User: The target is sulredoxin from unclassified Methanomassiliicoccales.

Target sequence: MHKIKVAKMSEMPVGSMMGVEIEGNYILLANFDGKMYAMDGLCSHMAGRLWEGTLEGAVVRCPKHGSRFDVRSGEVVSQVKIPLIGKAKPMKTYQTVIEGEDVLIEI

Starting minibinder: SRLKERFIEDFFLVKKFIIKLARKGKISDEEGREKLAELERILEDVLSNRFSPREIVRAQDKLDAVLMRALALAEERRRAQQ

Predicted starting complex, target first:
């Protein structure tokens, strides 16, 4: 595992989220209550871009079909609106490391 | 690529669902054939080109659009049967 810088703290006020592209992968960064969390950014159901959805506390809602995930654990909080076409699956999370003003993830 | 593999999985998911809708009479056979043809064109584009990550994600948007149009047709038919 190695660390990659993905953002600056100044880009991430409390309660915000953003998507970053790292080596062909999309990562969601979320600032919940002053702590940085990192998760796969493309929803496990139909690859919805999670950073284009909504963030309420630690829970992100996918803009495509409304599945919701806890950004701290990647766990599904609620399923897609149309479950017969597939189900949202838990999302991979990444450890975050703060070095000065830099936000890094371990991958 | 990982994104291309996810696209392929989603393609088959949508295809199976369209076929199911037609088999159950939720959409017409003609509507089913039209949606399947749309899906195959999207797949052909992805397989015939060297897509960037962003282009693959956009192709998945196109899969979702076909799915959503098929669901809209099924809902129209459902309401017409009331």
């Amino acid at each position: 595992m190695h660390k990659i810088k993905v953002a600056k703290m100044s880009e991430m006020p409390v309660g915000s989220m953003m998507g970053v592209e790292i080596e062909g992968n999309y990562i969601l960064l979320a600032n919940f209550d002053g702590k940085m969390y990192a998760m796969d950014g493309l929803c496990s159901h139909m690859a919805g871009r999670l950073w284009e959805g909504t963030l309420e506390g630690a829970v992100v809602r996918c803009p495509k079909h409304g599945s919701r995930f806890d950004v701290r654990s990647g766990e599904v909080v609620s399923q897609v609106k149309i479950p017969l076409i597939g189900k949202a699956k838990p999302m991979k999370t990444y450890q975050t490391v703060i070095e000065g003003e830099d936000v890094l993830i371990e991958i | 690529s990982r994104l291309k593999e996810r696209f392929i999985e989603d393609f088959f998911l949508v295809k199976k669902f369209i076929i199911k809708l037609a088999r159950k009479g939720k959409i017409s056979d003609e509507e089913g054939r039209e949606k399947l043809a749309e899906l195959e064109r999207i797949l052909e584009d992805v397989l015939s080109n060297r897509f960037s990550p962003r282009e693959i994600v956009r192709a998945q948007d196109k899969l979702d659009a076909v799915l959503m149009r098929a669901l809209a047709l099924a809902e129209e038919r459902r309401r017409a049967q009331q």

All structures and binding changes here are computational predictions, not experimental observations.

What does p.Gln60Leu do, given that the binder's Gln60, on helix 3, rests against target Ala47?

Reply: Predicted affinity is essentially unchanged, so the starting sequence remains the working design. Leucine touches the same alanine, and making this side chain nonpolar seems insufficient by itself.

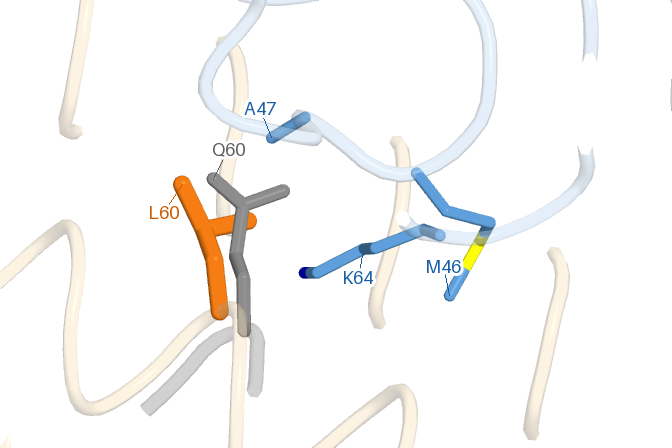
The p.Gln60Leu site beside target Met46, Ala47 and Lys64, with the old side chain gray, the new one orange and target residues blue. The close-ups each come from a single predicted structure, whose polar contacts are dashed; only those that persist from model to model count as bonds in the text.

User: What about p.Arg6Met with p.Asp61Gln? Binder Arg6, on helix 1, hydrogen-bonds to the backbone of target Leu42 and Cys43, while Asp61 forms salt bridges with target Arg49 and Lys64.

Reply: Predicted affinity decreases sharply, and no reliable bound arrangement emerges. Methionine cannot donate those hydrogen bonds and glutamine lacks the negative charge, so either loss could be responsible.

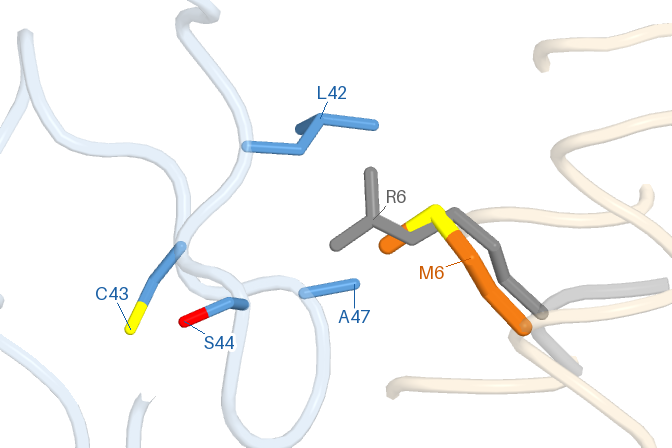
The p.Arg6Met site with target Leu42, Cys43, Ser44 and Ala47.

User: And p.Gln60Met with p.Leu63Ile? Gln60 meets target Ala47, and binder Leu63 only grazes target Met46.

Reply: This mutant comes out level in the prediction and is not kept. Met60 and Ile63 reproduce the old contacts, apparently adding nothing useful.

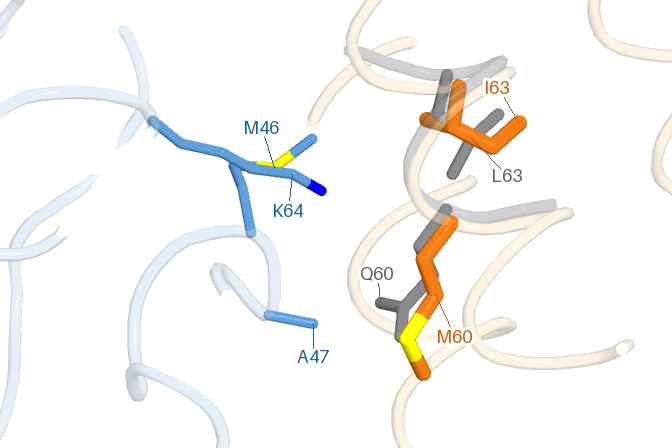
The p.Gln60Met and p.Leu63Ile sites near target Met46, Ala47 and Lys64.

User: Binder Arg2 hydrogen-bonds to target Asn25 and pairs with target Asp40. How does p.Arg2Gln fare?

Reply: Predicted affinity holds about steady, and Arg2 stays. Glutamine makes no lasting contact with the target, which suggests that the arginine's interactions contribute little.

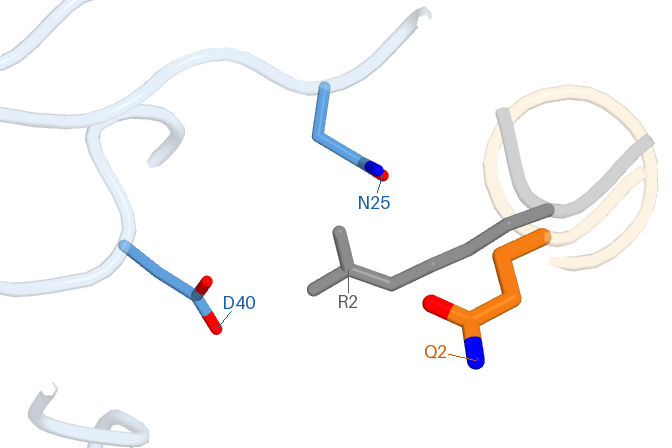
The p.Arg2Gln site with target Asn25 and Asp40.

User: Suppose p.Gln60Phe comes with p.Asp61Val, changing the residue against target Ala47 and the partner of target Arg49 and Lys64?

Reply: The pair comes out behind in the prediction and is dropped. Phe60 reaches target Met46 as well as Ala47, but Val61 merely brushes Lys64. Losing the salt bridges is a plausible cause, though this mutant alone cannot separate the mutations.

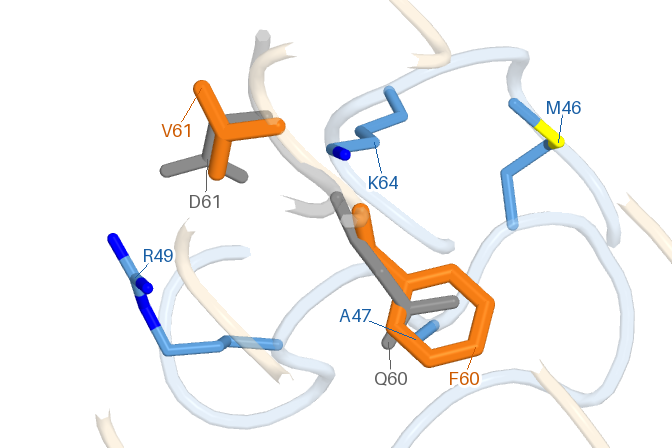
The p.Gln60Phe and p.Asp61Val sites with target Met46, Ala47, Arg49 and Lys64.

User: What happens with p.Arg2Pro and p.Arg41Ala? Arg2 engages target Asn25 and Asp40, while binder Arg41, on helix 2, has no regular partner on the target.

Reply: There is no appreciable change in predicted affinity, and neither is adopted. Both replacements stay clear of the target. Proline is probably tolerated because helices accommodate it best at their start.

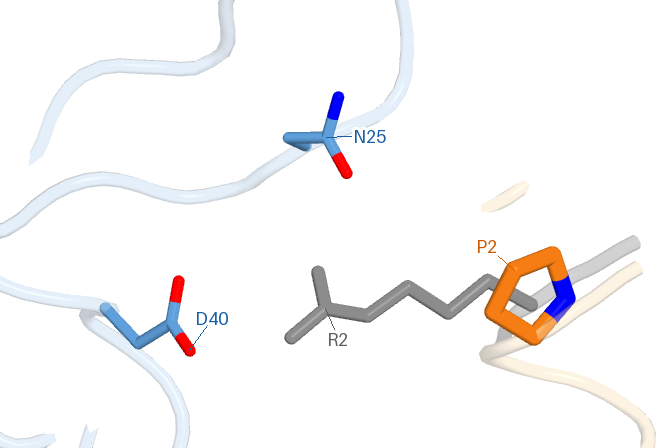
The p.Arg2Pro site near target Asn25 and Asp40.

User: How about p.Asp10Glu with p.Asp61Glu? Binder Asp10 lies against target Met46, and Asp61 bridges target Arg49 and Lys64.

Reply: This mutant falls far behind in the prediction, with no dependable docked structure. Both charges are preserved, so the extra methylene may misplace a carboxylate at one site or both. Even conservative mutations can disturb a close fit.

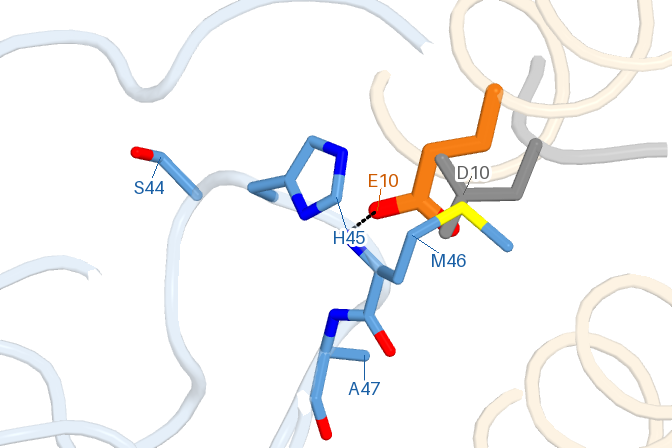
The p.Asp10Glu site with target Ser44, His45, Met46 and Ala47.

User: What of p.Arg6Phe with p.Met68His? Arg6 bonds to the backbone of target Leu42 and Cys43, and binder Met68 leans on target His65.

Reply: Predicted affinity decreases, so the working design stands. His68 still meets target His65, whereas Phe6 loses touch with the target. A ring with no hydrogen-bond donor probably suits that backbone poorly, although His68 may share the blame.

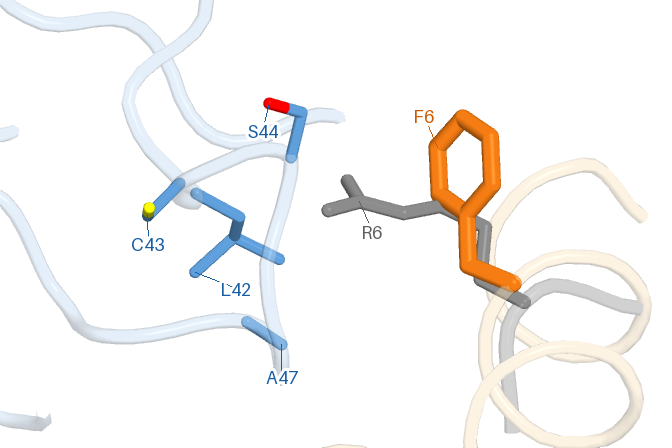
The p.Arg6Phe site with target Leu42, Cys43, Ser44 and Ala47.

User: And p.Gln60Phe alone, replacing the glutamine against target Ala47?

Reply: Predicted affinity increases, and this becomes the working design. The ring covers target Met46 and Ala47, a nonpolar patch that leucine and methionine reached only in part. Binder Leu63 and Asp64 also settle against Met46, and binder Leu3 meets target Leu42. That extra packing likely outweighs the hydrogen bonds lost from binder Arg2 to target Asn25 and from Arg6 to Leu42. The result also points to p.Asp61Val as the liability in the earlier pairing.

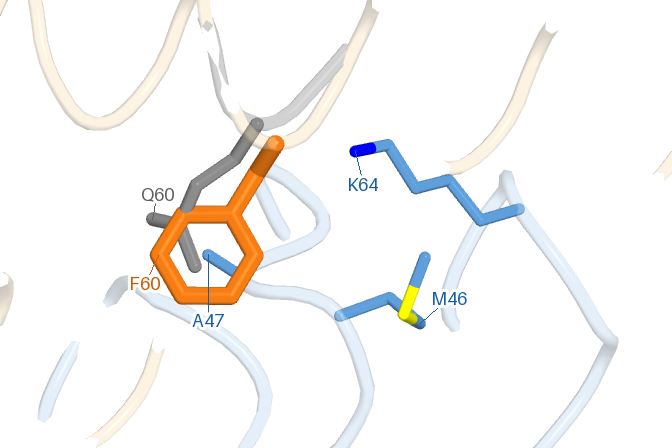
The p.Gln60Phe site with target Met46, Ala47 and Lys64.

User: Binder Asp10 now touches target Met46 and hydrogen-bonds to its backbone. What does p.Asp10Ile do?

Reply: The prediction is about even, so it is not carried forward. Isoleucine keeps the Met46 contact but cannot hydrogen-bond, and binder Arg6 loses its bond to target Cys43. A better nonpolar match may just offset those losses.

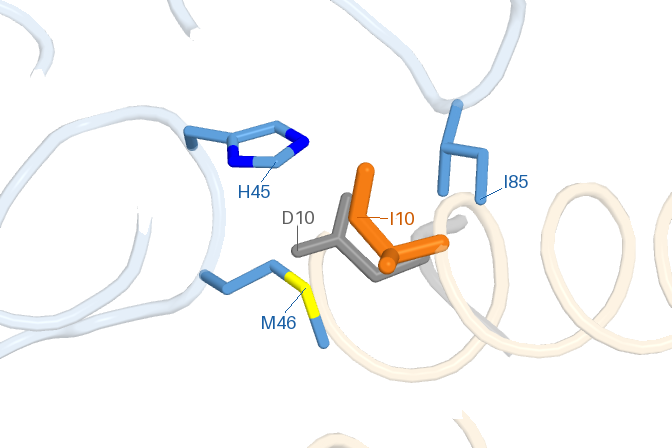
The p.Asp10Ile site with target His45, Met46 and Ile85.

User: What if p.Arg6Gln accompanies p.Asp10Ile? In the working design, Arg6 bonds to the backbone of target Cys43 and Asp10 to that of target Met46.

Reply: Together they come out ahead in the prediction, and both join Phe60 in the working design. Gln6 hydrogen-bonds to the backbone of target Cys43, Ser44 and His45, while Ile10 nestles against His45 and Met46. Binder Glu9 gains a salt bridge with target Lys89. Glutamine's amide both donates and accepts hydrogen bonds, which may suit this loop. Since Ile10 alone made little difference, the gain appears to need Gln6, though whether Gln6 would suffice is unknown.

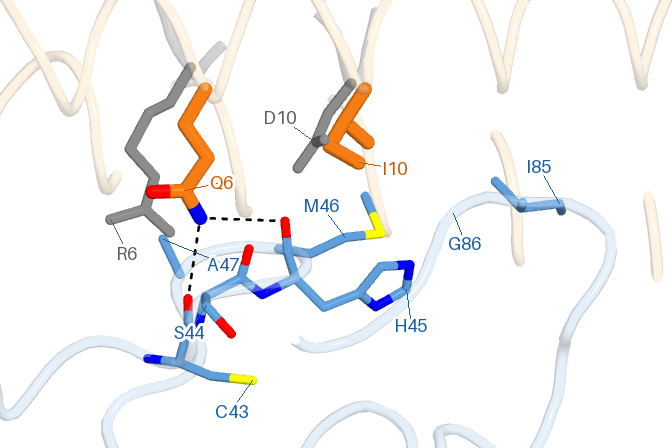
The p.Arg6Gln and p.Asp10Ile sites with target Cys43, Ser44, His45, Met46 and Ala47.

User: Binder Val57 sits against target Leu42. What follows from p.Val57Arg?

Reply: A large decrease in predicted affinity, so valine stays. Arginine still touches Leu42 but brings its positive charge close to target Arg49, which loses its salt bridge with binder Asp61. Repulsion and that broken pairing are the likely costs.

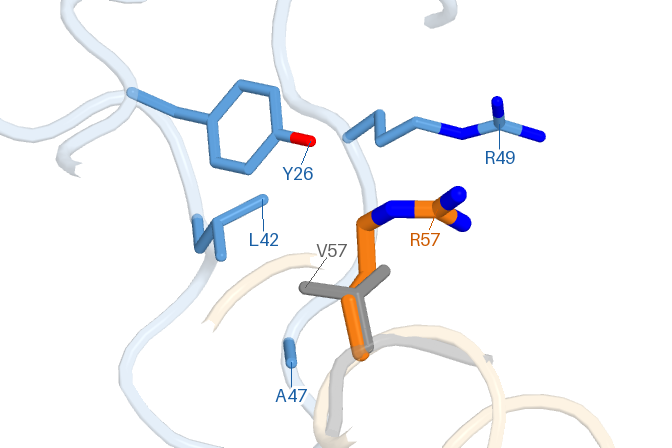
The p.Val57Arg site with target Tyr26, Leu42, Ala47 and Arg49.

User: Binder Leu3 also contacts target Leu42. How does p.Leu3Trp compare?

Reply: It roughly ties in the prediction and is left out. Tryptophan extends to target Ala47, but binder Gln6 loses its bond to target Cys43 and its packing against Ser44. The gains and losses may cancel.

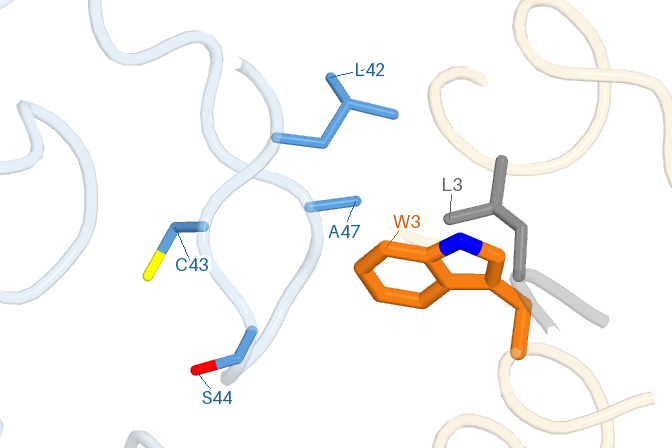
The p.Leu3Trp site with target Leu42, Cys43, Ser44 and Ala47.

User: What about p.Arg2Phe with p.Phe60Ile? Arg2 pairs with target Asp40, and Phe60 spans target Met46 and Ala47.

Reply: Predicted affinity decreases, and neither is retained. Phe2 finds no stable partner, Ile60 reaches only Ala47, and binder Gln6 loosens its hold. Because position 2 tolerated other replacements, losing the ring at 60 is the likelier cause, though it is not isolated here.

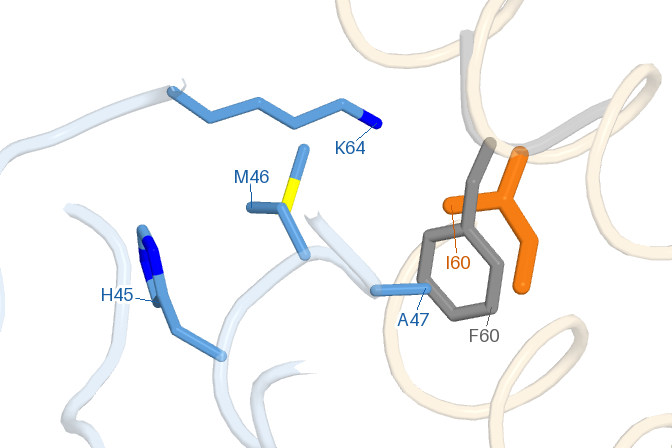
The p.Phe60Ile site with target His45, Met46, Ala47 and Lys64.

User: And p.Phe60Tyr, at that same contact with target Met46 and Ala47?

Reply: Tyrosine comes out behind in the prediction, so phenylalanine remains. Its own contacts do not explain this, since it touches the same residues. However, binder Gln6 loses its bond to target Cys43, and binder Glu9 parts from target Lys89. Accommodating the hydroxyl may disturb helix 1.

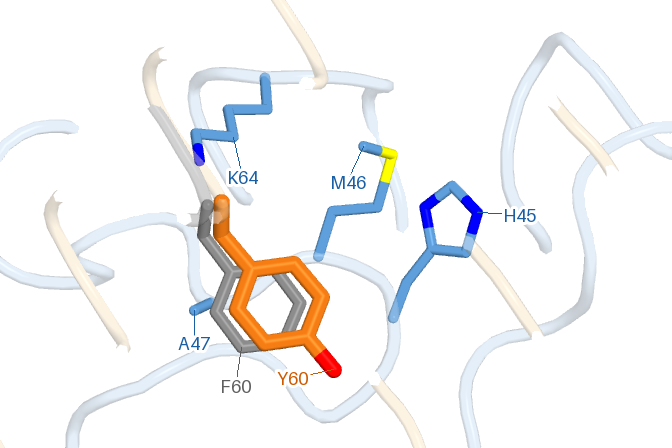
The p.Phe60Tyr site with target His45, Met46, Ala47 and Lys64.

User: How do p.Ile10Trp and p.Asp64His fare together? Ile10 touches target His45 and Met46, while binder Asp64 lies against Met46 and hydrogen-bonds to target His65.

Reply: Predicted affinity decreases steeply, and the pair is discarded. Trp10 adds contacts with target Ile85 and Gly86, and His64 keeps the His65 bond while meeting target Lys64. Yet binder Gln6 loses its bonds to target Cys43 and Ser44. Added bulk may push it off the loop, or removing an acid near the target's lysine may be costly.

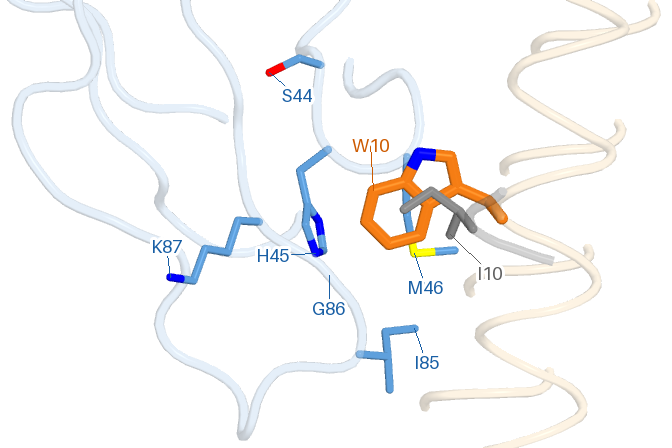
The p.Ile10Trp site with target Ser44, His45, Met46, Ile85 and Gly86.

User: What about p.Leu63Gln with p.Met68Leu? Leu63 rests on target Met46, and Met68 now just skims target His65.

Reply: This mutant comes out well behind in the prediction and is not kept. Leu68 presses against His65, but Gln63 leaves the target and the binder shifts, costing the contacts of its Leu3 with target Leu42 and its Gln6 with target Ser44. A polar residue may fit poorly beside Met46, though either mutation could drive the movement.

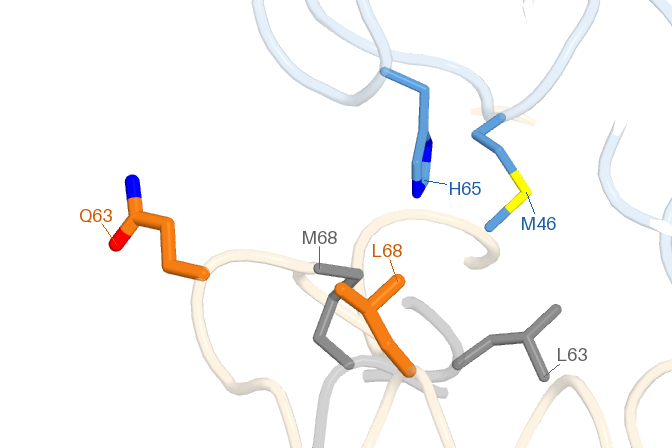
The p.Leu63Gln and p.Met68Leu sites with target Met46 and His65.

User: Which design is best overall?

Reply: The one carrying p.Arg6Gln, p.Asp10Ile and p.Gln60Phe. It is far ahead of the start in predicted affinity, and its interface is modelled with confidence.

Final sequence: SRLKEQFIEIFFLVKKFIIKLARKGKISDEEGREKLAELERILEDVLSNRFSPREIVRAFDKLDAVLMRALALAEERRRAQQ

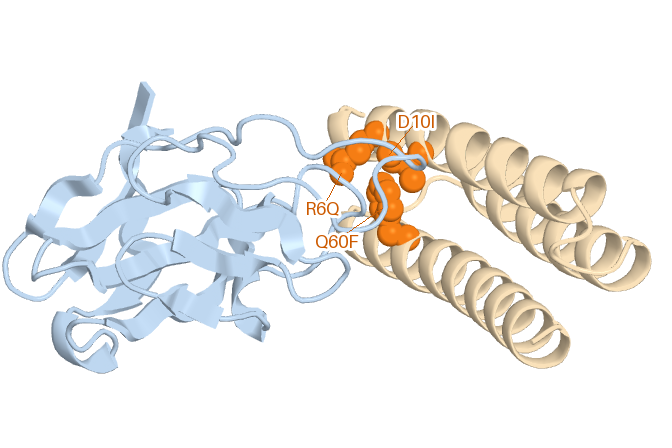
The whole final complex, with the target pale blue, the binder pale orange and side chains that differ from the start as orange spheres.

User: What does this target want from a binder?

Reply: The predictions favor nonpolar packing around target Met46 and Ala47, with phenylalanine at binder position 60 and leucine at 63. They favor glutamine at 6, bonded to the target's backbone from Cys43 to His45, together with isoleucine at 10. Aspartate at 61 suits target Arg49 and Lys64, with a small nonpolar residue at 57 against target Leu42.

Binder Asp64 meets target His65, though it was never changed alone. Binder Leu13, Phe17 and Leu67 surround target Ile85, and binder Arg54 pairs with target Glu21, all untested. Position 2 appears forgiving.

The predictions argue against positive charge near target Arg49, loss of the acid at 61, a hydroxyl on the ring at 60 and, less certainly, bulk that dislodges Gln6 from the target's loop.